A binder to this site on lipoate–protein ligase from Methanomassiliicoccales faces a mixed chemical problem: it must cover exposed hydrophobic side chains on a helix while accommodating the acidic and basic groups around them. The binder here is an antibody Fv.

Target sequence: MERRVRVAGGKTLVLDVDCQGEEVVRIRISGDFFFYPEEGLAKLESFLVEEKVWKANDPGAIIADYLSENDLRAVGFGPSDLAFLLRGSKC

Starting design: VH: QITLKESGPTLVKPTQTLTLTCTVSGFSLTSYHVNWIRQPPGKALEWLGVIGEEGLELYNAAFMSRLTITKDNSKNQVVLTMNNMDPVDTATYYCARQSPENNYYAFDYWGQGTLVTVSS VL: DIQMTQSPSSLSASVGDRVTITCKASQDIDSKLAWYQQKPGKAPKLLIYDASTRATGVPDRFSGSGYGTDFTFTISSLQPEDIATYFCQQTYDPVTTFGQGTKLEIK

The two are predicted to dock like this:
Amino acid sequence: MERRVRVAGGKTLVLDVDCQGEEVVRIRISGDFFFYPEEGLAKLESFLVEEKVWKANDPGAIIADYLSENDLRAVGFGPSDLAFLLRGSKC
Amino acid sequence: QITLKESGPTLVKPTQTLTLTCTVSGFSLTSYHVNWIRQPPGKALEWLGVIGEEGLELYNAAFMSRLTITKDNSKNQVVLTMNNMDPVDTATYYCARQSPENNYYAFDYWGQGTLVTVSS
Amino acid sequence: DIQMTQSPSSLSASVGDRVTITCKASQDIDSKLAWYQQKPGKAPKLLIYDASTRATGVPDRFSGSGYGTDFTFTISSLQPEDIATYFCQQTYDPVTTFGQGTKLEIK
């Protein structure tokens, strides 16, 4: 599954969800945004899959806490909008 | 008290651009998504798009090429811009608040709506 | 996109009747379904979310049920003020969609 959206400043965000059978095995976030430190993005992507964040009661809060606890910063998207985009992630 | 109110022109000529403003009160645009929905006279509701708390924009694919939603958090305004209007776009246009709480995302508050007529 | 199909398109009933409206999703949407009431000339009003939870201030006579693809909205005892069009909405996917509506009239 691929979902392409616009974000602040007319920039693009792309969410890709890869499945193996009925299991989500990979989430990728790409597009025109800043993520600091850059290597943290892959860790966030892995965290989303490992904890099945899209199934949680409050995915936005979980993402926000993860970013804060690991000193990660995104410019161009935020935890609430990302949580919204992850909705409906299903194989 | 939570309110949303749509404002803008009520008559637009074919090919013109429609600009509608949703002014909100009683909540922050940094805490809630706001959606635009339209309803042609006597017909079903048709979702147009959403602008998120952090500025994410998602559109109905049928309108994506001519539709832009923007907002100004400090002015409590969400703006719909729709290019190349046609008589079939005649409808009542609504803005509505989306609750992010508990992942149900239902539209809990709606504006009163504004009828936009597109004709020569 | 997820298609939402309502049945019936219209119905007439008497005060005190039990009214049932159904909504079918083109795919499994879990419980992510809302019901709205739209009175003539007015904006829609949220009645039910998450398939079965009444919004604040909504009378007990309104209820909803279902999971997966088949959903039911019920008015247990129809009142004169319930004249309206009723819509379902899937909120499962960020690209939200509405049913075509059910127009309810009083005999």

All structures and changes in binding are computed, and none has been measured. Numbering is sequential along each chain; antibody residues are marked heavy-chain or light-chain, and unmarked residues are the target's. Initially, CDR-H2 lies against S80, D81 and the strand carrying V5 and R6, while CDR-H3 and CDR-L3 meet F84 and R87. Each mutant is built on and compared with the incumbent, the best design so far.

## Heavy-chain E53N+Y104S

Heavy-chain E53N+Y104S is predicted to improve binding and becomes the incumbent. Asparagine keeps the hydrogen bond to S80, though not the packing there or the backbone bond to D81. The tyrosine only grazes R87, and its replacement makes no lasting contact, but neighbouring heavy-chain N103 now rests against N57. Removing negative charge near D81 may help, although neither substitution can be credited alone.

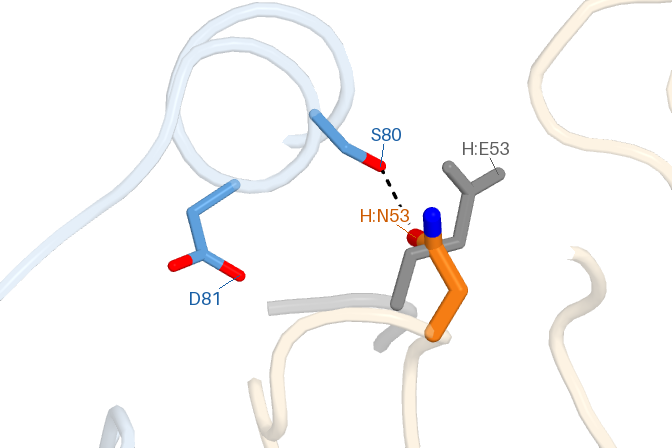
Heavy-chain E53N beside S80 and D81, with the old side chain gray, the new one orange and target residues blue. Dashes in these pictures mark polar contacts in a single prediction; some don't hold up in repeat predictions, and the text doesn't count them.

## Heavy-chain G55I

The heavy-chain G55I mutant is expected to be a much weaker binder. Glycine hardly meets the target, whereas isoleucine contacts V7, A8, G76 and F77 and makes backbone hydrogen bonds to A8 and D81. However, heavy-chain E54 stops packing against S80, suggesting that the added bulk distorts the loop.

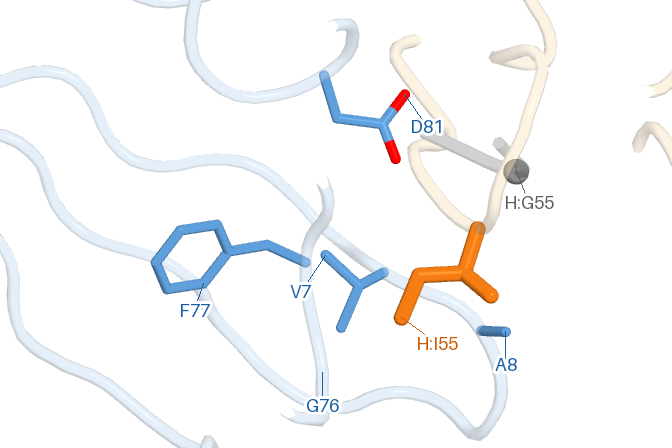
Heavy-chain G55I among V7, A8, G76, F77 and D81.

## Light-chain D93S

Light-chain D93S gives a poorer predicted binder. Aspartate forms a salt bridge with R3 and a backbone hydrogen bond to R87; serine only brushes both. Contacts also shift in the heavy chain, but the lost charge pair is the simplest explanation.

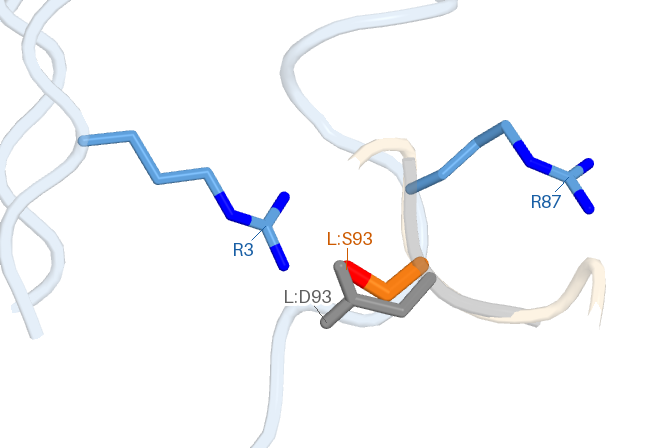
Light-chain D93S with R3 and R87.

## Heavy-chain N53P

With heavy-chain N53P, the design is expected to be a stronger binder and replaces the incumbent. Proline trades the hydrogen bond to S80 for packing, while heavy-chain H33 gains a hydrogen bond to D81 and heavy-chain E54 gains bonds to S80 and D81. The ring may hold the loop in a shape that suits these partners.

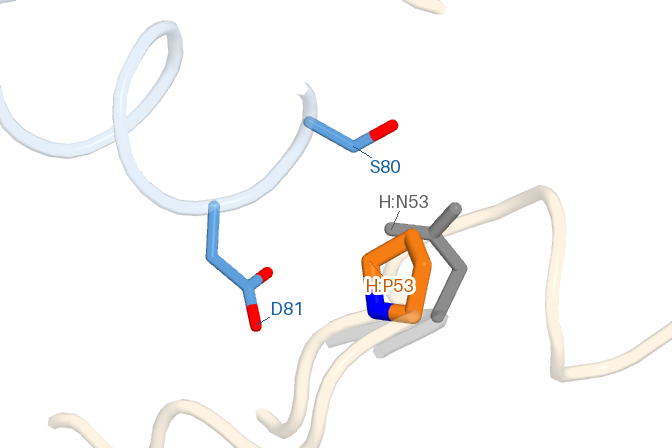
Heavy-chain N53P beside S80 and D81.

## Heavy-chain L56D

Heavy-chain L56D is predicted to impair binding severely. Leucine nestles among V5, D81, F84 and L85, whereas the mutant cannot be placed reliably on the target. A carboxylate is probably costly to bury between hydrophobic side chains and another acid.

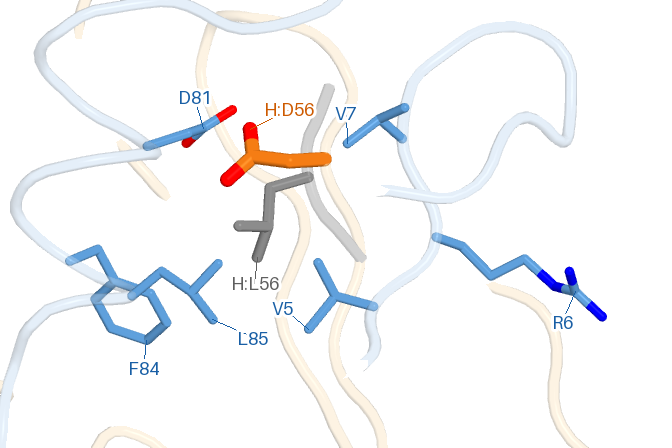
Heavy-chain L56D, overlaid on the earlier pose, near V5, D81, F84 and L85.

## Heavy-chain E54S

The heavy-chain E54S mutant is a much poorer predicted binder. Glutamate lies against G78, S80 and D81, hydrogen-bonding to the S80 side chain and the backbones of S80 and D81. Serine retains only its own backbone bond to D81. The carboxylate plausibly caps exposed amides at the start of the helix, outweighing repulsion from D81.

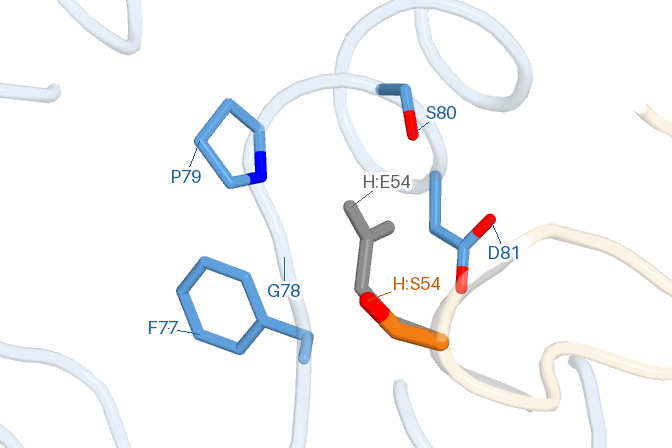
Heavy-chain E54S with G78, S80 and D81.

## Heavy-chain S104R + light-chain P94A

Together, heavy-chain S104R + light-chain P94A are predicted to impair binding greatly. Arginine adds a hydrogen bond to N57, but heavy-chain N103 loses its bonds to the backbones of W54, A56 and N57. Alanine keeps only F84 of proline's partners R3, F84, L85 and R87. Either loss could be responsible.

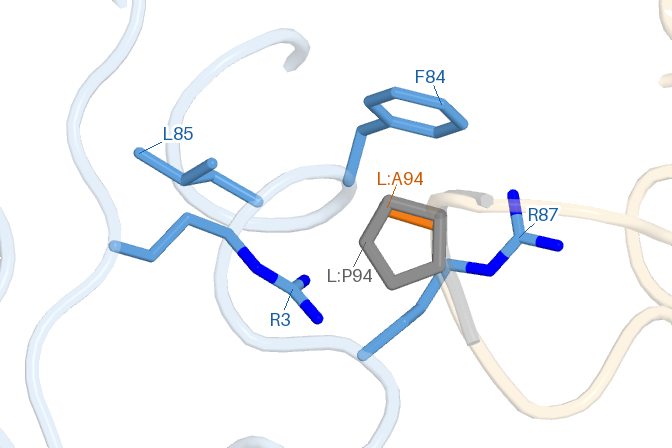
Light-chain P94A among R3, F84, L85 and R87.

## Heavy-chain L56Y

Heavy-chain L56Y yields a much poorer predicted binder. No dependable bound structure emerges to compare with leucine's contacts. The space between V5, F84 and L85 may not admit a large ring with a polar tip.

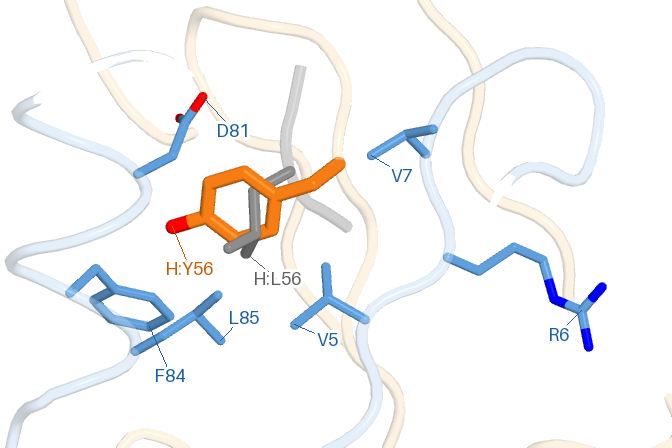
Heavy-chain L56Y near V5, D81, F84 and L85.

## Light-chain Y92D

Light-chain Y92D leaves predicted binding essentially unchanged, and the incumbent stays. Tyrosine's packing against G88 and K90 and its backbone bond to G88 give way to a salt bridge with K90, which light-chain D30 also engages. Charge pairing seems to offset the lost contacts.

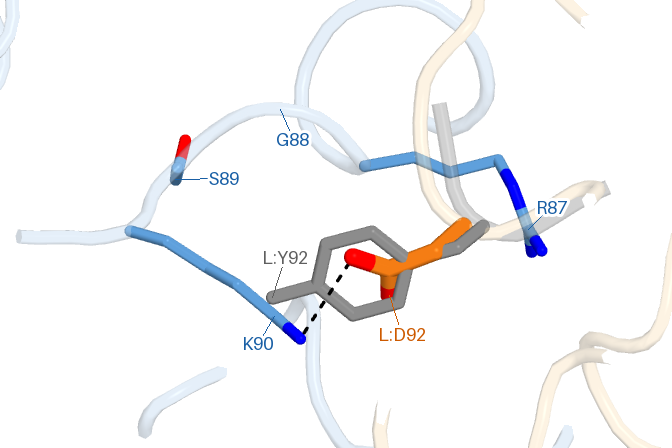
Light-chain Y92D beside G88, S89 and K90.

## Heavy-chain L56F

The heavy-chain L56F mutant is expected to be a weaker binder. Phenylalanine keeps V5, D81 and L85 and reaches V7, L13 and F77, but leaves F84. Its milder penalty relative to aspartate and tyrosine suggests a nonpolar site that leucine's shape fits best.

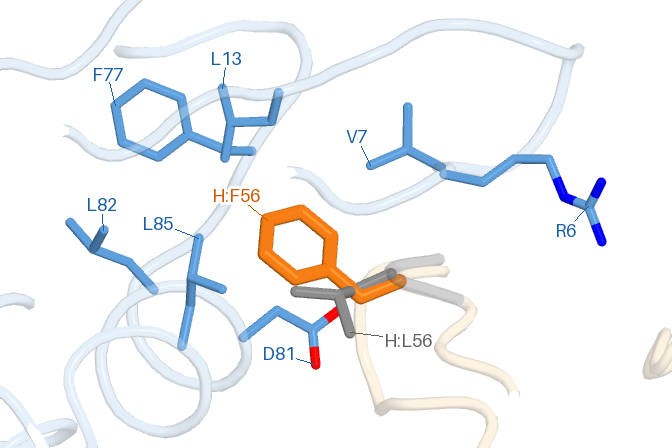
Heavy-chain L56F among V7, L13, F77, D81 and L85.

## Light-chain P94Y

Light-chain P94Y is predicted to impair binding sharply. Tyrosine still meets R3, F84 and L85 but loses R87, and heavy-chain L56 parts from F84 and L85. The larger ring may crowd the hydrophobic patch that the two chains share.

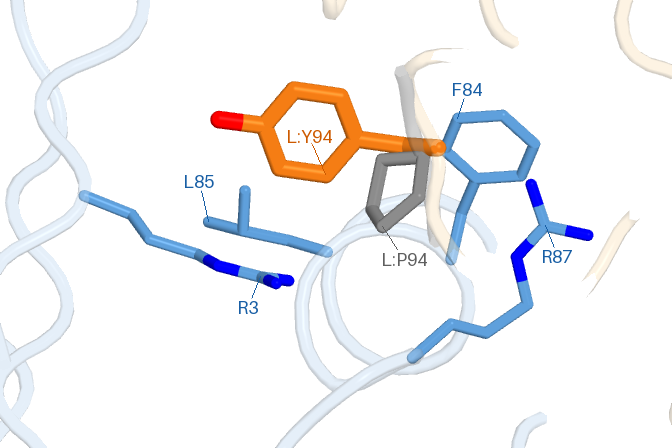
Light-chain P94Y with R3, F84, L85 and R87.

## Heavy-chain Y105I

With heavy-chain Y105I, the design is expected to be a far weaker binder. Both side chains touch F84 and R87, so the direct contacts do not explain the drop. A flat ring may stack better against these residues, and heavy-chain N103 also loses its hold on W54 and P59.

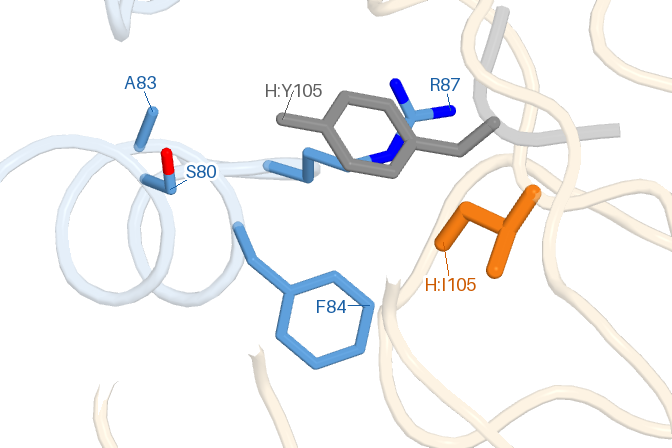
Heavy-chain Y105I beside F84 and R87.

## Heavy-chain H33Y

Heavy-chain H33Y produces a poorer predicted binder. Contact with F84 persists, but the hydrogen bond moves from D81 to the S80 backbone. Heavy-chain P53 loses its packing on S80 and heavy-chain E54 loses contacts with D81, as though tyrosine displaces CDR-H2.

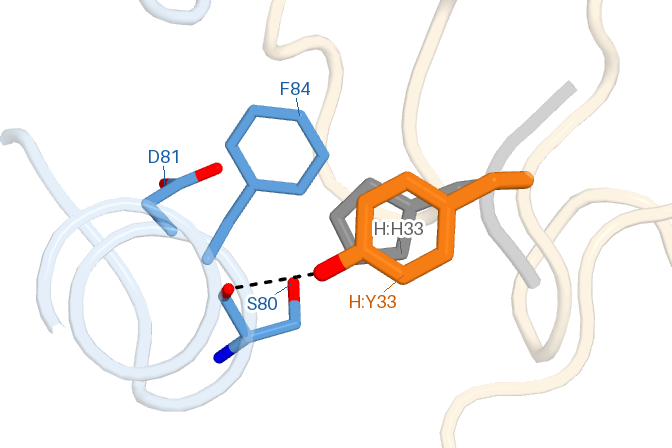
Heavy-chain H33Y with S80, D81 and F84.

## Heavy-chain P53H

Heavy-chain P53H is predicted to impair binding severely. Proline rests on S80, while the mutant's position on the target is too uncertain to read. Added bulk and lost backbone restraint are both possible causes.

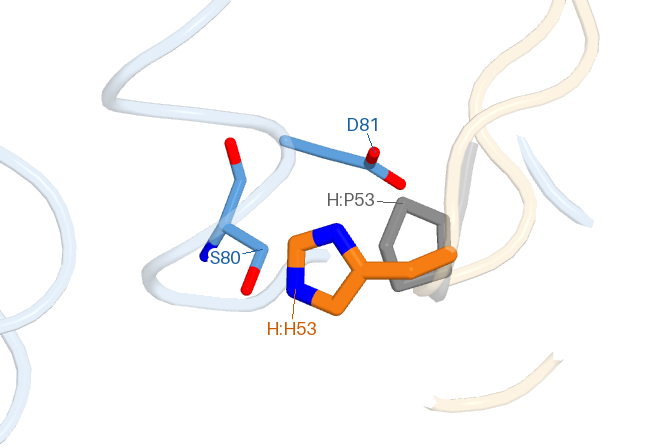
Heavy-chain P53H, overlaid on the earlier pose, near S80 and D81.

## Heavy-chain A106P

The heavy-chain A106P mutant is a better predicted binder and becomes the incumbent. Neither residue consistently touches the target. Light-chain Q27 gains a hydrogen bond to S89, while heavy-chain N103 loses its bonds to R87 and light-chain P94 leaves L85. These shifts do not clearly explain the gain; proline may stiffen CDR-H3 in a useful shape.

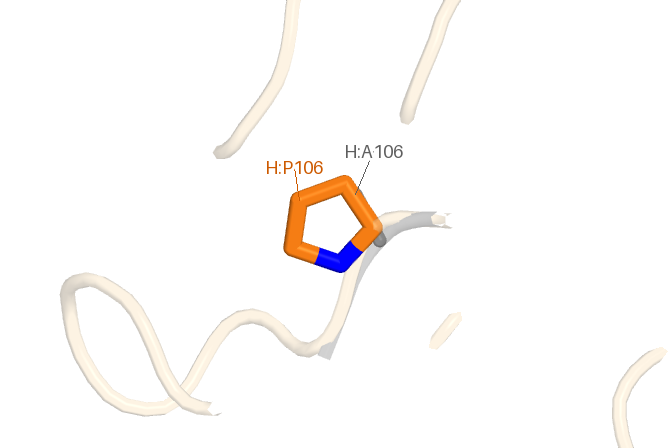
Heavy-chain A106P, with no target residue close enough to draw.

## Light-chain D93Y

Light-chain D93Y is predicted to impair binding. Tyrosine preserves contact with G88 but forfeits the salt bridge to R3, and light-chain Q27 loses its bond to S89. As with serine, the missing negative charge is the likely cause.

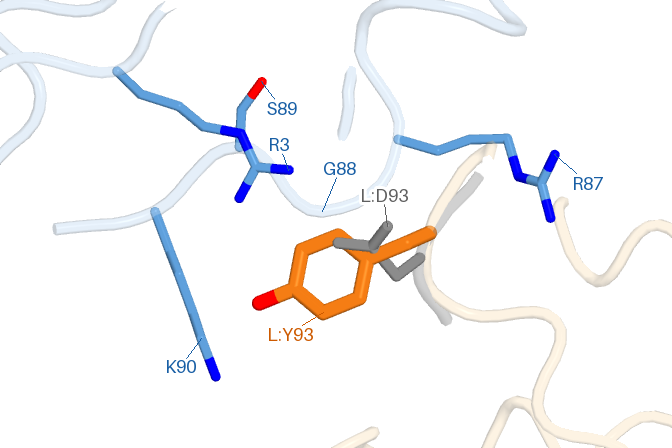
Light-chain D93Y with R3, G88 and S89.

## What the predictions favour

The best design carries heavy-chain E53P+Y104S+A106P and is expected to be a much stronger binder than the start, with a confidently modelled interface.

Final design: VH: QITLKESGPTLVKPTQTLTLTCTVSGFSLTSYHVNWIRQPPGKALEWLGVIGPEGLELYNAAFMSRLTITKDNSKNQVVLTMNNMDPVDTATYYCARQSPENNSYPFDYWGQGTLVTVSS VL: DIQMTQSPSSLSASVGDRVTITCKASQDIDSKLAWYQQKPGKAPKLLIYDASTRATGVPDRFSGSGYGTDFTFTISSLQPEDIATYFCQQTYDPVTTFGQGTKLEIK

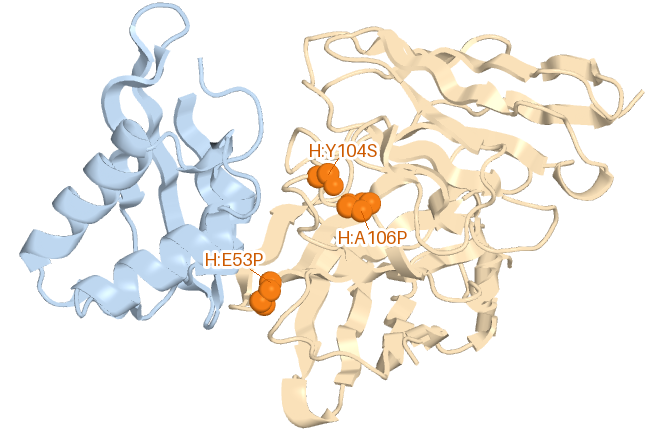
The final complex, with the target pale blue, the binder pale orange and side chains that differ from the start as orange spheres.

The predictions favour a closely fitted cover over F84, formed by heavy-chain H33, V50, L56 and Y105 with light-chain P94. They prefer a medium-sized aliphatic side chain at heavy-chain 56, an aromatic ring at heavy-chain 105 and compact proline at light-chain 94. Around this core, they favour specific polar partners: heavy-chain E54 for the backbone of S80 and D81, heavy-chain H33 for D81, and light-chain D93 for R3. Heavy-chain N103 bonds to the backbone around N57, although no mutant tests it directly.

Loop shape appears to matter too, with proline preferred at heavy-chain 53 and 106 and glycine at heavy-chain 55. Light-chain 92, at the rim, accepts either tyrosine or aspartate. The predictions argue against shortening heavy-chain E54, neutralising light-chain D93, placing polar groups at heavy-chain 56, or enlarging the residues at heavy-chain 33, 53, 55 and 56 or light-chain 94, even when a bigger side chain touches more of the target.